# Side-chain changes in a minibinder for the endonuclease VapC

The target was the bacterial tRNA(fMet)-specific endonuclease VapC: MKLLIDANVLLDVLQNREPHVQSSSVVWKLCETEKAKGYVSALTFANLVYIMRKELEPKKIKETLDALSLIFEFSDFNVSDLTHAAELEWDDFEDALQSVTAERVHADYIITRNVRDFTKSKVVAFTPSELIARI

The starting design was a minibinder of 64 residues: ESEEMKEIKKLLKKAREMVKAEGTPDDVFSNAAYLPYNLTRSLIKIILQGKPLSDFIKYAKKVL

The predicted pose of the binder on its target:
């Protein structure tokens, strides 16, 4: 089972966000134990660094990336991905790029708390709780 | 890559091999720890708190 993991699922665990941390933690456990293959786009990591900038000082960024790489596989994105995402004409380009990335890595699902943002995605999006209910 | 990060990767690999050898997946749905997940989460917390990686290494060696 291959998953594309959205930033909010990562932030739920990194920042201990109640009530979501419990279900998002199960997704993390699935990826760490290799019951699922979890992909995170390089764009998602750049967003994490920005969102967490008060906690994640520049000198900590490399160690954080290395630690997350023990659990997840980071996916590059390229100009072809940008072109495909732009052609979708979604209101949120960043979400379109996540959907295109999910297709390119052959993800079975996108895991996000904001499933409404992915209603047009060819790769179906589930919340962590919805994924847990299906397995 | 620091020598500490190299040692941390070895410790977490060891923890994964121990869990894989015991191997039922049912406890992924509980707060009962998979050992690798608890260690990785502790590692990330130590990094975010600005604590030295040696604190994690000491902890991991104690529980492994």
């Amino acid at each position: 089972m291959k998953l594309l993991i959205d930033a909010n699922v990562l932030l739920d665990v990194l920042q201990n966000r109640e009530p979501h941390v419990q279900s998002s933690s199960v997704v993390w456990k699935l990826c760490e134990t290799e019951k699922a293959k979890g992909y995170v786009s390089a764009l998602t990591f750049a967003n994490l660094v920005y969102i967490m900038r008060k906690e994640l000082e520049p000198k900590k960024i490399k160690e954080t990336l290395d630690a997350l790489s023990l659990i997840f596989e980071f996916s590059d994105f390229n100009v072809s991905d940008l072109t495909h995402a732009a052609e979708l004409e979604w209101d949120d380009f960043e979400d379109a790029l996540q959907s295109v990335t999910a297709e390119r890595v052959h993800a079975d699902y996108i895991i996000t708390r904001n499933v409404r943002d992915f209603t047009k995605s060819k790769v179906v999006a589930f919340t962590p709780s919805e994924l847990i209910a299906r397995i | 890559e620091s020598e500490e990060m190299k040692e941390i990767k070895k410790l977490l690999k060891k923890a994964r091999e121990m869990v894989k050898a015991e191997g039922t997946p049912d406890d992924v749905f509980s707060n009962a720890a998979y050992l690798p997940y608890n260690l990785t989460r502790s590692l990330i917390k130590i990094i975010l708190q600005g604590k030295p990686l040696s604190d994690f290494i000491k902890y991991a060696k104690k529980v492994l």

The site on VapC was mostly helical. It offered nonpolar side chains, including L14, W28, M52, A67, L70 and I71, among charged ones such as K29, E32, E34, K60 and E63. The binder's second helix lay across this surface, presenting Y37, T40, L43, I44, I47 and L48, while its first helix approached the stretch from target E63 to L70.

All the structures and binding effects here were computed rather than measured, and they may be mistaken. Each design was compared with its parent, the best design up to that point.

Design 1. Computationally, the binder carrying I47E+L48V bound less favorably than the starting design. In the parent's second helix, I47 rested against target E63, while L48 touched target M52 and made a backbone hydrogen bond to target K60. The variant could not be placed reliably on VapC. A glutamate beside E63 may have been repelled, and valine may have been too short to reach M52, but the two effects were not separated.

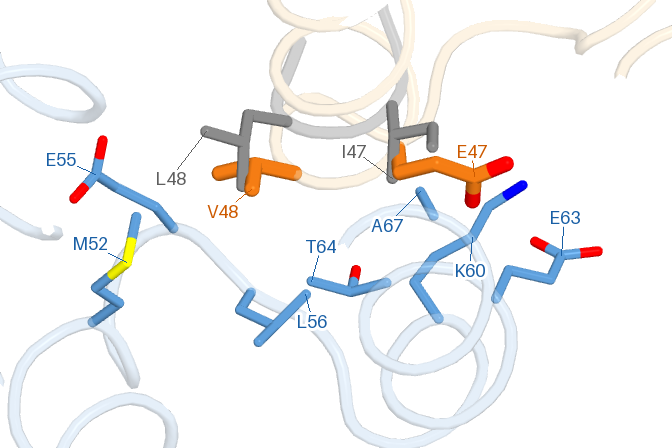
Binder mutations I47E+L48V near target M52, K60 and E63, with old side chains in gray, new ones in orange and target residues in blue. These views use one predicted model apiece and draw its polar contacts as dashes; some don't hold up in repeat predictions, and the text doesn't count them.

Design 2. With R16N+I47H, the binder was predicted to bind worse, so the parent stayed. Binder R16, in the first helix, had donated a hydrogen bond to the backbone of target L70. Asparagine has far less reach, and histidine put a polar ring where isoleucine had met target E63. Either could have mattered, and no dependable model of the complex emerged.

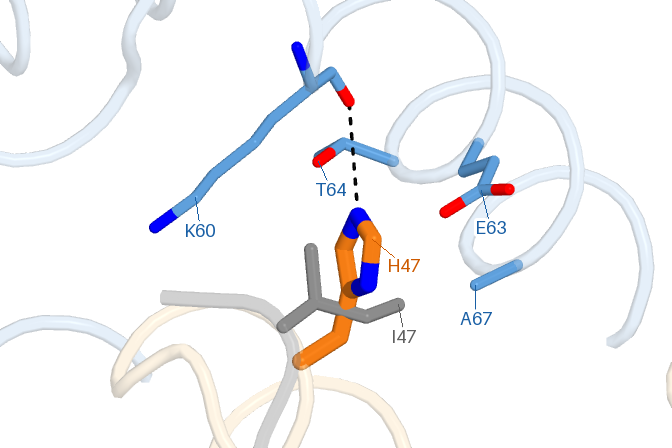
Binder mutation I47H beside target K60, E63, T64 and A67.

Design 3. The modelled interaction between VapC and the P36M+Y37F variant benefited greatly, and this became the parent. In the binder's second helix, P36 had only grazed target E32, whereas methionine settled against it. Binder Y37 had hydrogen-bonded to target S25 and touched K29. Phenylalanine gave up that bond but nestled among target V13, S25, W28, K29 and E32, with a backbone hydrogen bond to E32. Elsewhere, binder R16 and V19 gained contacts with target E34 and T33, respectively, and binder K20 formed a salt bridge to E34, although binder F29 left target I132 and I135. Losing the hydroxyl may have let the ring sit deeper, and replacing proline may have steadied the helix. The credit belonged to the pair.

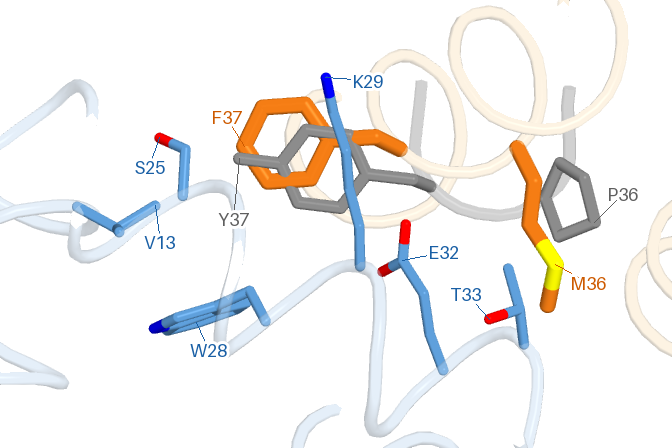
Binder mutations P36M+Y37F among target V13, S25, W28, K29, E32 and T33.

Design 4. The R41E+L48Y variant was expected to bind far less avidly than its parent and was set aside. Binder R41 had lain at the fringe of target V13 and N16, while binder L48 fitted against target M52 and L56. The variant's position was uncertain. Tyrosine may have been too bulky for the leucine's niche, though the charge reversal at 41 could also have contributed.

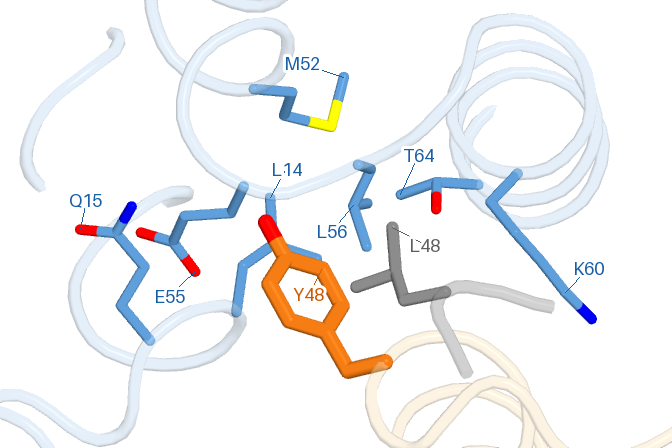
Binder mutation L48Y near target L14, M52, L56 and K60.

Design 5. In the calculations, the binder carrying R41E+L43S compared very unfavorably with the parent and was not kept. Binder L43 had covered target A67, a small nonpolar side chain that a short, polar serine would shield poorly. That explanation remained an inference, since no trustworthy bound arrangement was found. Because R41E also appeared in design 4, it could have contributed to both losses.

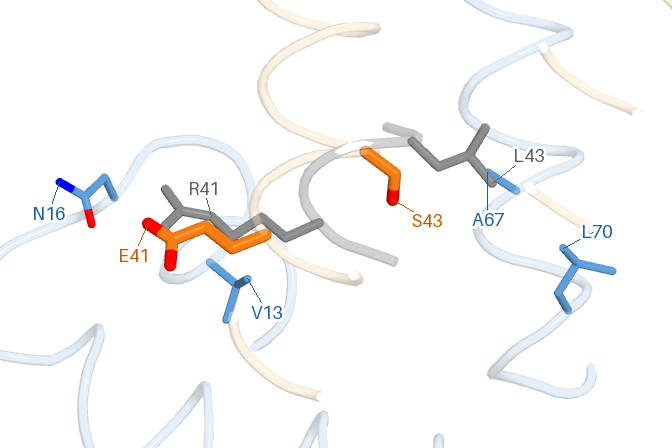
Binder mutations R41E+L43S with target V13, N16, A67 and L70.

Design 6. Making V28W+L53R was predicted to weaken binding, and the parent was retained. In a binder loop, V28 had touched target K29 and L30; tryptophan kept L30 but exchanged K29 for I135. In the binder's third helix, L53 had scarcely reached target E63, whereas arginine lay against it and formed a salt bridge. Meanwhile, binder L48 lost target L56. An exposed salt bridge often gains little in competition with water, and here it apparently did not offset the altered packing.

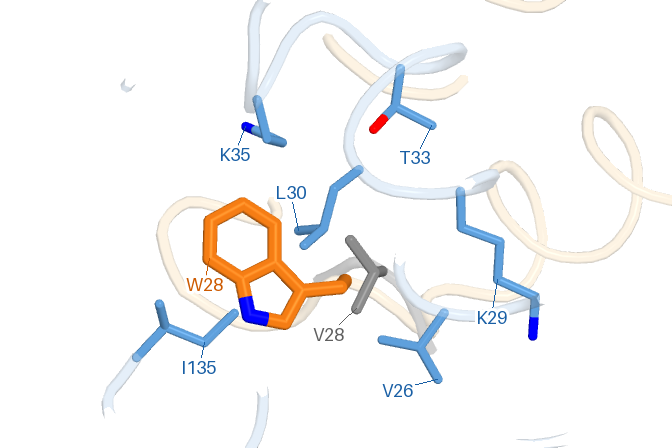
Binder mutation V28W near target K29, L30 and I135.

Design 7. The computed interaction with the R16H+I47W variant suffered badly, leaving the parent in place. Binder R16 had by then been hydrogen-bonding to the backbones of target E32 and L70 and forming a salt bridge with E34. Histidine, shorter and mostly neutral, was unlikely to do all that, and tryptophan at binder position 47 may have crowded target E63. The model was too uncertain to show either effect.

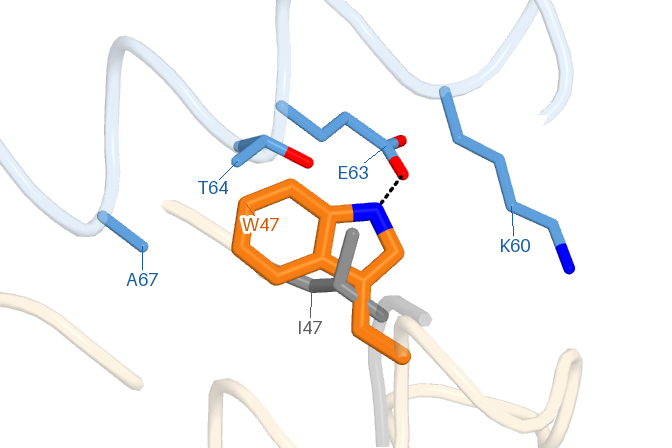
Binder mutation I47W beside target K60, E63, T64 and A67.

Design 8. The R41Q+I47L variant was predicted to bind about as well as the parent, which it did not replace. Glutamine at binder position 41 touched target W28, where arginine had only skimmed target V13 and N16. Leucine at 47 preserved the contact with target E63. This suggested that position 47 could accept another aliphatic side chain of the same size.

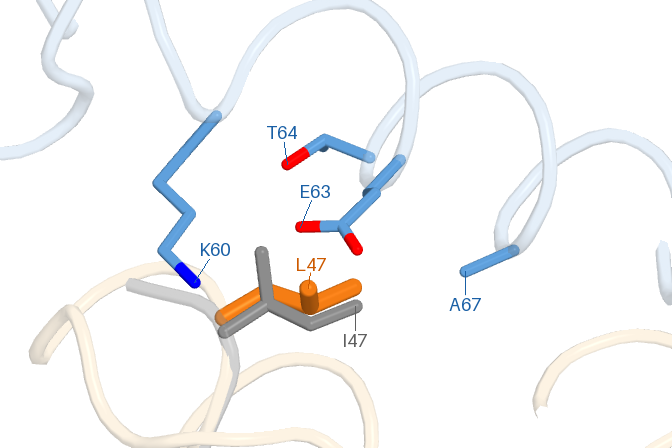
Binder mutation I47L beside target K60, E63, T64 and A67.

Design 9. Computationally, the binder carrying F37Y+I47R bound much less favorably than the parent and was dropped. The first mutation returned a hydroxyl to the ring lodged by target V13, S25 and W28. The second replaced the isoleucine against target E63 with a long, charged side chain. Opposite charges might have paired, yet no convincing complex resulted. Plausibly both positions preferred nonpolar packing, though their shares of the loss were unknown.

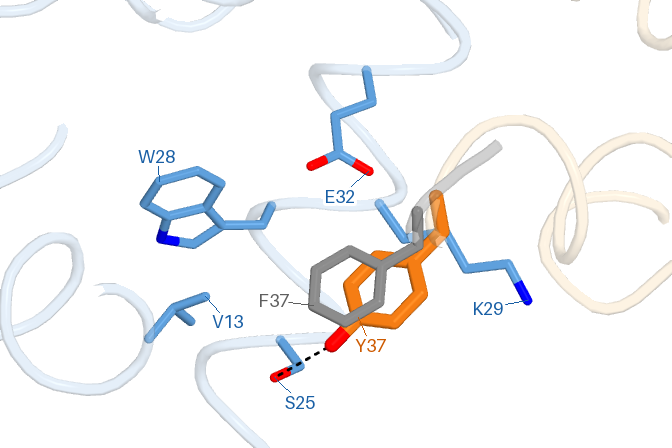
Binder mutation F37Y among target V13, S25, W28, K29 and E32.

Design 10. With I44F alone, the binder was predicted to bind better, and the mutation was carried forward. From the binder's second helix, isoleucine had reached target L14 and W28. Phenylalanine kept both and extended to target A67, L68 and I71. The larger, flat ring appeared to fill a hydrophobic pocket between target helices that isoleucine had only partly occupied, and this time the gain could be assigned to a single mutation.

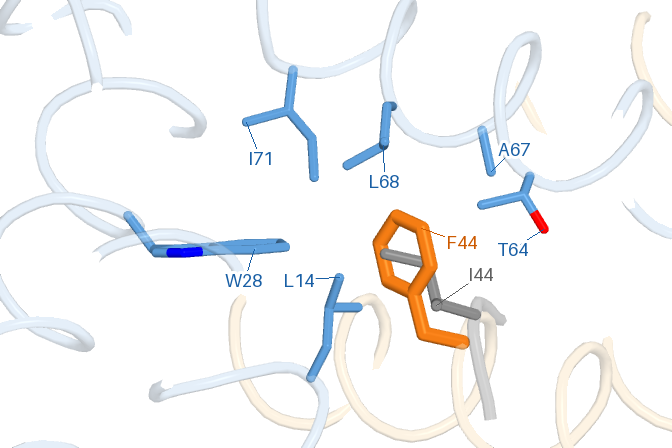
Binder mutation I44F among target L14, W28, A67, L68 and I71.

Design 11. The predicted interaction between VapC and the R16P+L48F variant suffered severely, and neither mutation was kept. Proline could not supply the arginine's bonds to target E32, E34 and L70, and it tends to disrupt helices. Phenylalanine at binder position 48 may also have fitted poorly where leucine met target M52 and L56. Without a reliable structure, the cause stayed open.

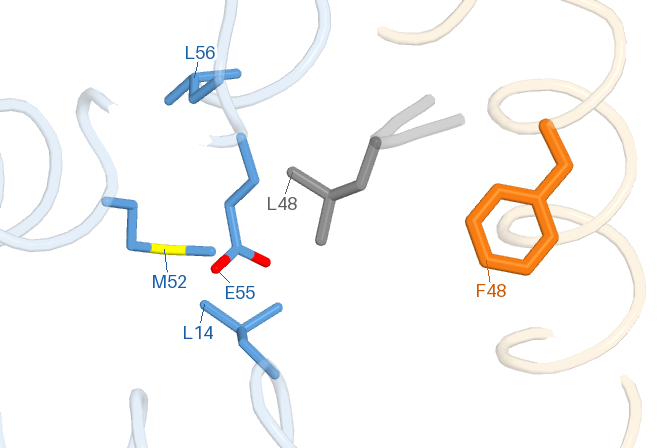
Binder mutation L48F, overlaid on the parent's pose, near target L14, M52, E55 and L56.

Design 12. The V19A+T40K variant was expected to bind much less avidly than the parent and was discarded. Binder V19 had touched target T33, while binder T40 had hydrogen-bonded to target E32 and leaned on I71. The variant found no well-defined placement. Lysine's charge might have suited E32, but its length probably did not suit the threonine's snug position, and alanine may have fallen short of T33.

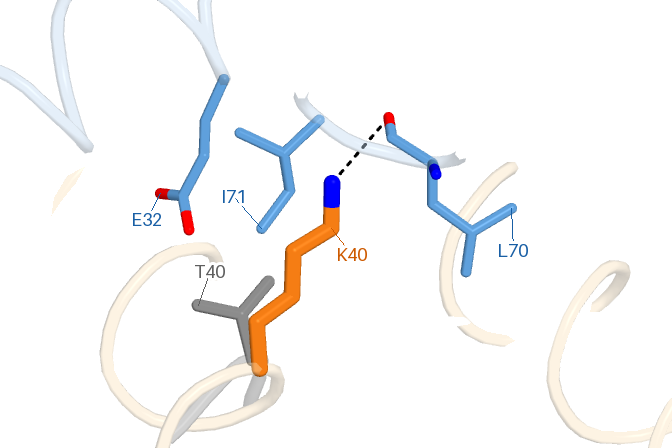
Binder mutation T40K near target E32, L70 and I71.

Design 13. As modelled, the binder carrying A33L+L43K bound far less favorably, so the parent stood. Binder A33 had made only glancing contact with target E32 and T33, which did not necessarily mean there was room for leucine. Lysine at binder position 43 would have brought a charge against nonpolar target A67. The new contacts could not be established, but the result agreed with design 5 in suggesting that 43 should stay hydrophobic.

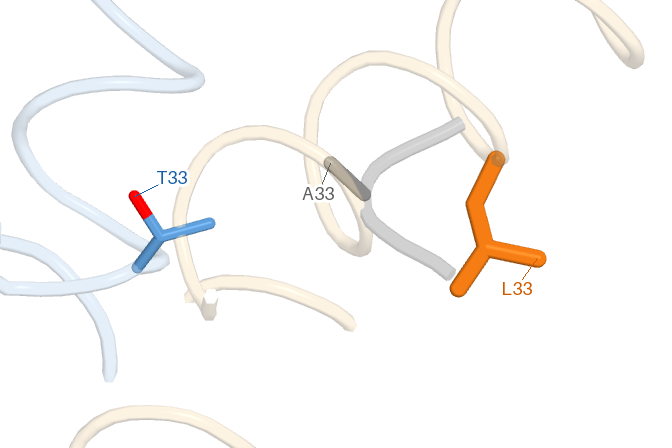
Binder mutation A33L, overlaid on the parent's pose, beside target T33.

Design 14. When R16I was made alone, predicted binding was worse, and arginine was retained. Isoleucine still touched target E34, but the salt bridge was gone, along with the contact with target T33 and the hydrogen bonds to the backbones of target E32 and L70. This design isolated binder position 16, and it suggested that nonpolar contact could not replace arginine's long reach and charged, hydrogen-bonding tip.

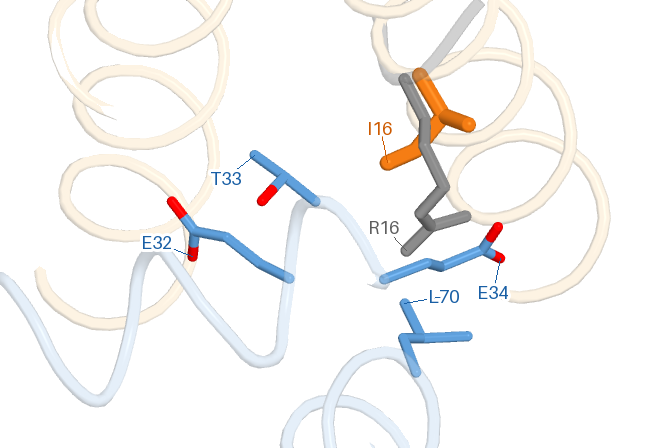
Binder mutation R16I with target E32, T33, E34 and L70.

Design 15. The modelled interaction with the F44W+G50Q variant suffered heavily, and the parent was unchanged. Tryptophan at binder position 44 kept target L14, W28, A67 and L68 but lost I71. In a binder loop, G50 had hardly met target K60; glutamine lay against it and hydrogen-bonded to target E57. However, binder L43 and I47 lost their contacts with target A67 and E63. One reading was that the larger ring overfilled the pocket and lifted the helix, although replacing the flexible glycine could also have shifted it.

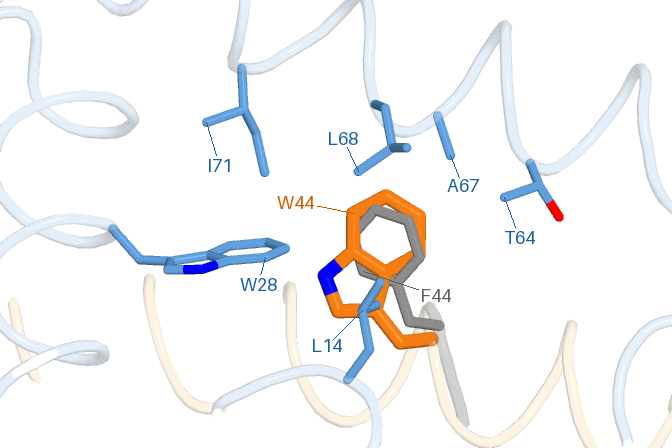
Binder mutation F44W among target L14, W28, A67, L68 and I71.

Design 16. The E1M+I8V variant was predicted to bind more avidly and became the parent. Binder E1 had made no lasting contact, and methionine only brushed target K62, D66 and L70. At position 8 in the binder's first helix, isoleucine and valine alike were barely within reach of target L70. These contacts did not explain the gain. Removing a negative charge near target D66 was one possibility, but neither mutation was tried alone.

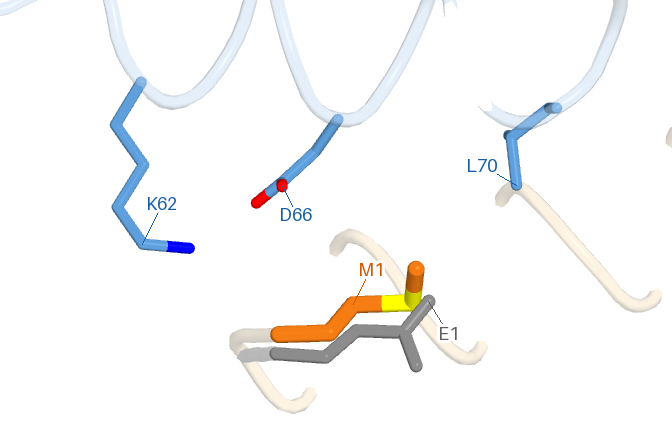
Binder mutation E1M near target K62, D66 and L70.

Design 17. Computationally, the binder carrying Y34Q+I47N compared very poorly with the parent and was not pursued. Binder Y34 had rested against target K29, and glutamine made a hydrogen bond to it instead. Asparagine at 47 touched target T64 in place of the isoleucine's partners, K60 and E63, and binder R16 lost target T33. Lysine and glutamate have nonpolar stems below their charged tips, and covering those stems may have been worth more than offering polar partners.

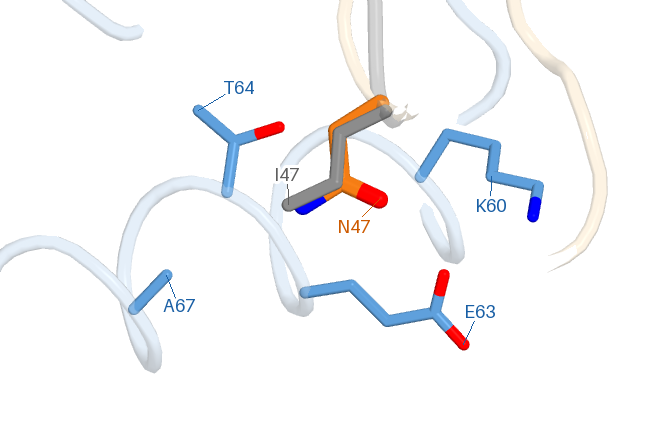
Binder mutation I47N beside target K60, E63, T64 and A67.

Design 18. With K9R+K20G, the binder was expected to bind about equally well, and the parent was kept. Arginine at binder position 9 touched target L70 as lysine had. Glycine at 20 gave up the salt bridge to target E34 but made a backbone hydrogen bond to target K35, while binder P25 gained contact with target I135. Either these changes balanced out, or that salt bridge had contributed little.

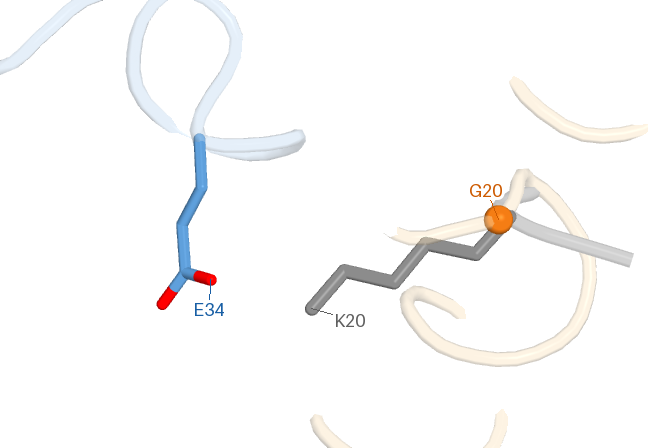
Binder mutation K20G beside target E34.

The best design overall was design 16, which carried E1M+I8V+P36M+Y37F+I44F. It was predicted to bind far better than the start, and its interface was modelled with confidence.

Its sequence was: MSEEMKEVKKLLKKAREMVKAEGTPDDVFSNAAYLMFNLTRSLFKIILQGKPLSDFIKYAKKVL

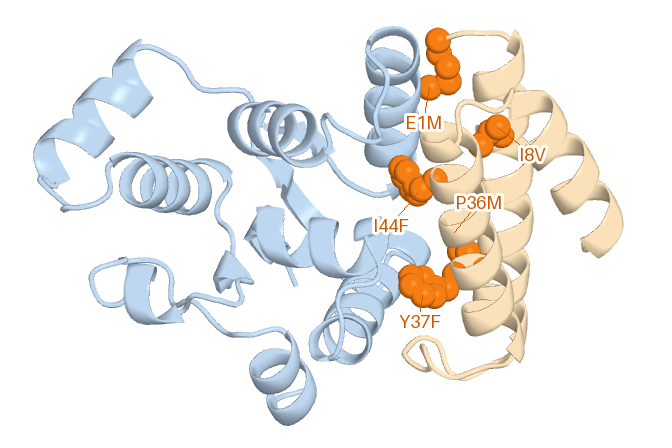
The whole final complex, with VapC in pale blue, the binder in pale orange and the side chains of E1M+I8V+P36M+Y37F+I44F as orange spheres.

What, then, did this target want? The predictions favored a largely hydrophobic face on the binder's second helix, with F37 by target V13 and W28, accompanied by M36, and F44 in the pocket lined by target L14, W28, A67, L68 and I71. Around those rings they favored smaller side chains: threonine at 40 bonding to target E32, leucine at 43 over target A67, isoleucine or leucine at 47 against target E63, and leucine at 48 by target M52 and L56. On the first helix they favored arginine at 16, which tied the target backbone and E34 to the binder, while binder K20 appeared replaceable.

The predictions disfavored designs that replaced binder R16, put polar or charged side chains at 43 or 47, or brought in extra bulk as lysine at 40, tryptophan at 44 or an aromatic ring at 47 or 48. Both designs with glutamate at 41 also fared badly. Most of those warnings came from paired mutations, so the firmest preferences were the two tested singly: phenylalanine over isoleucine at 44, and arginine over isoleucine at 16.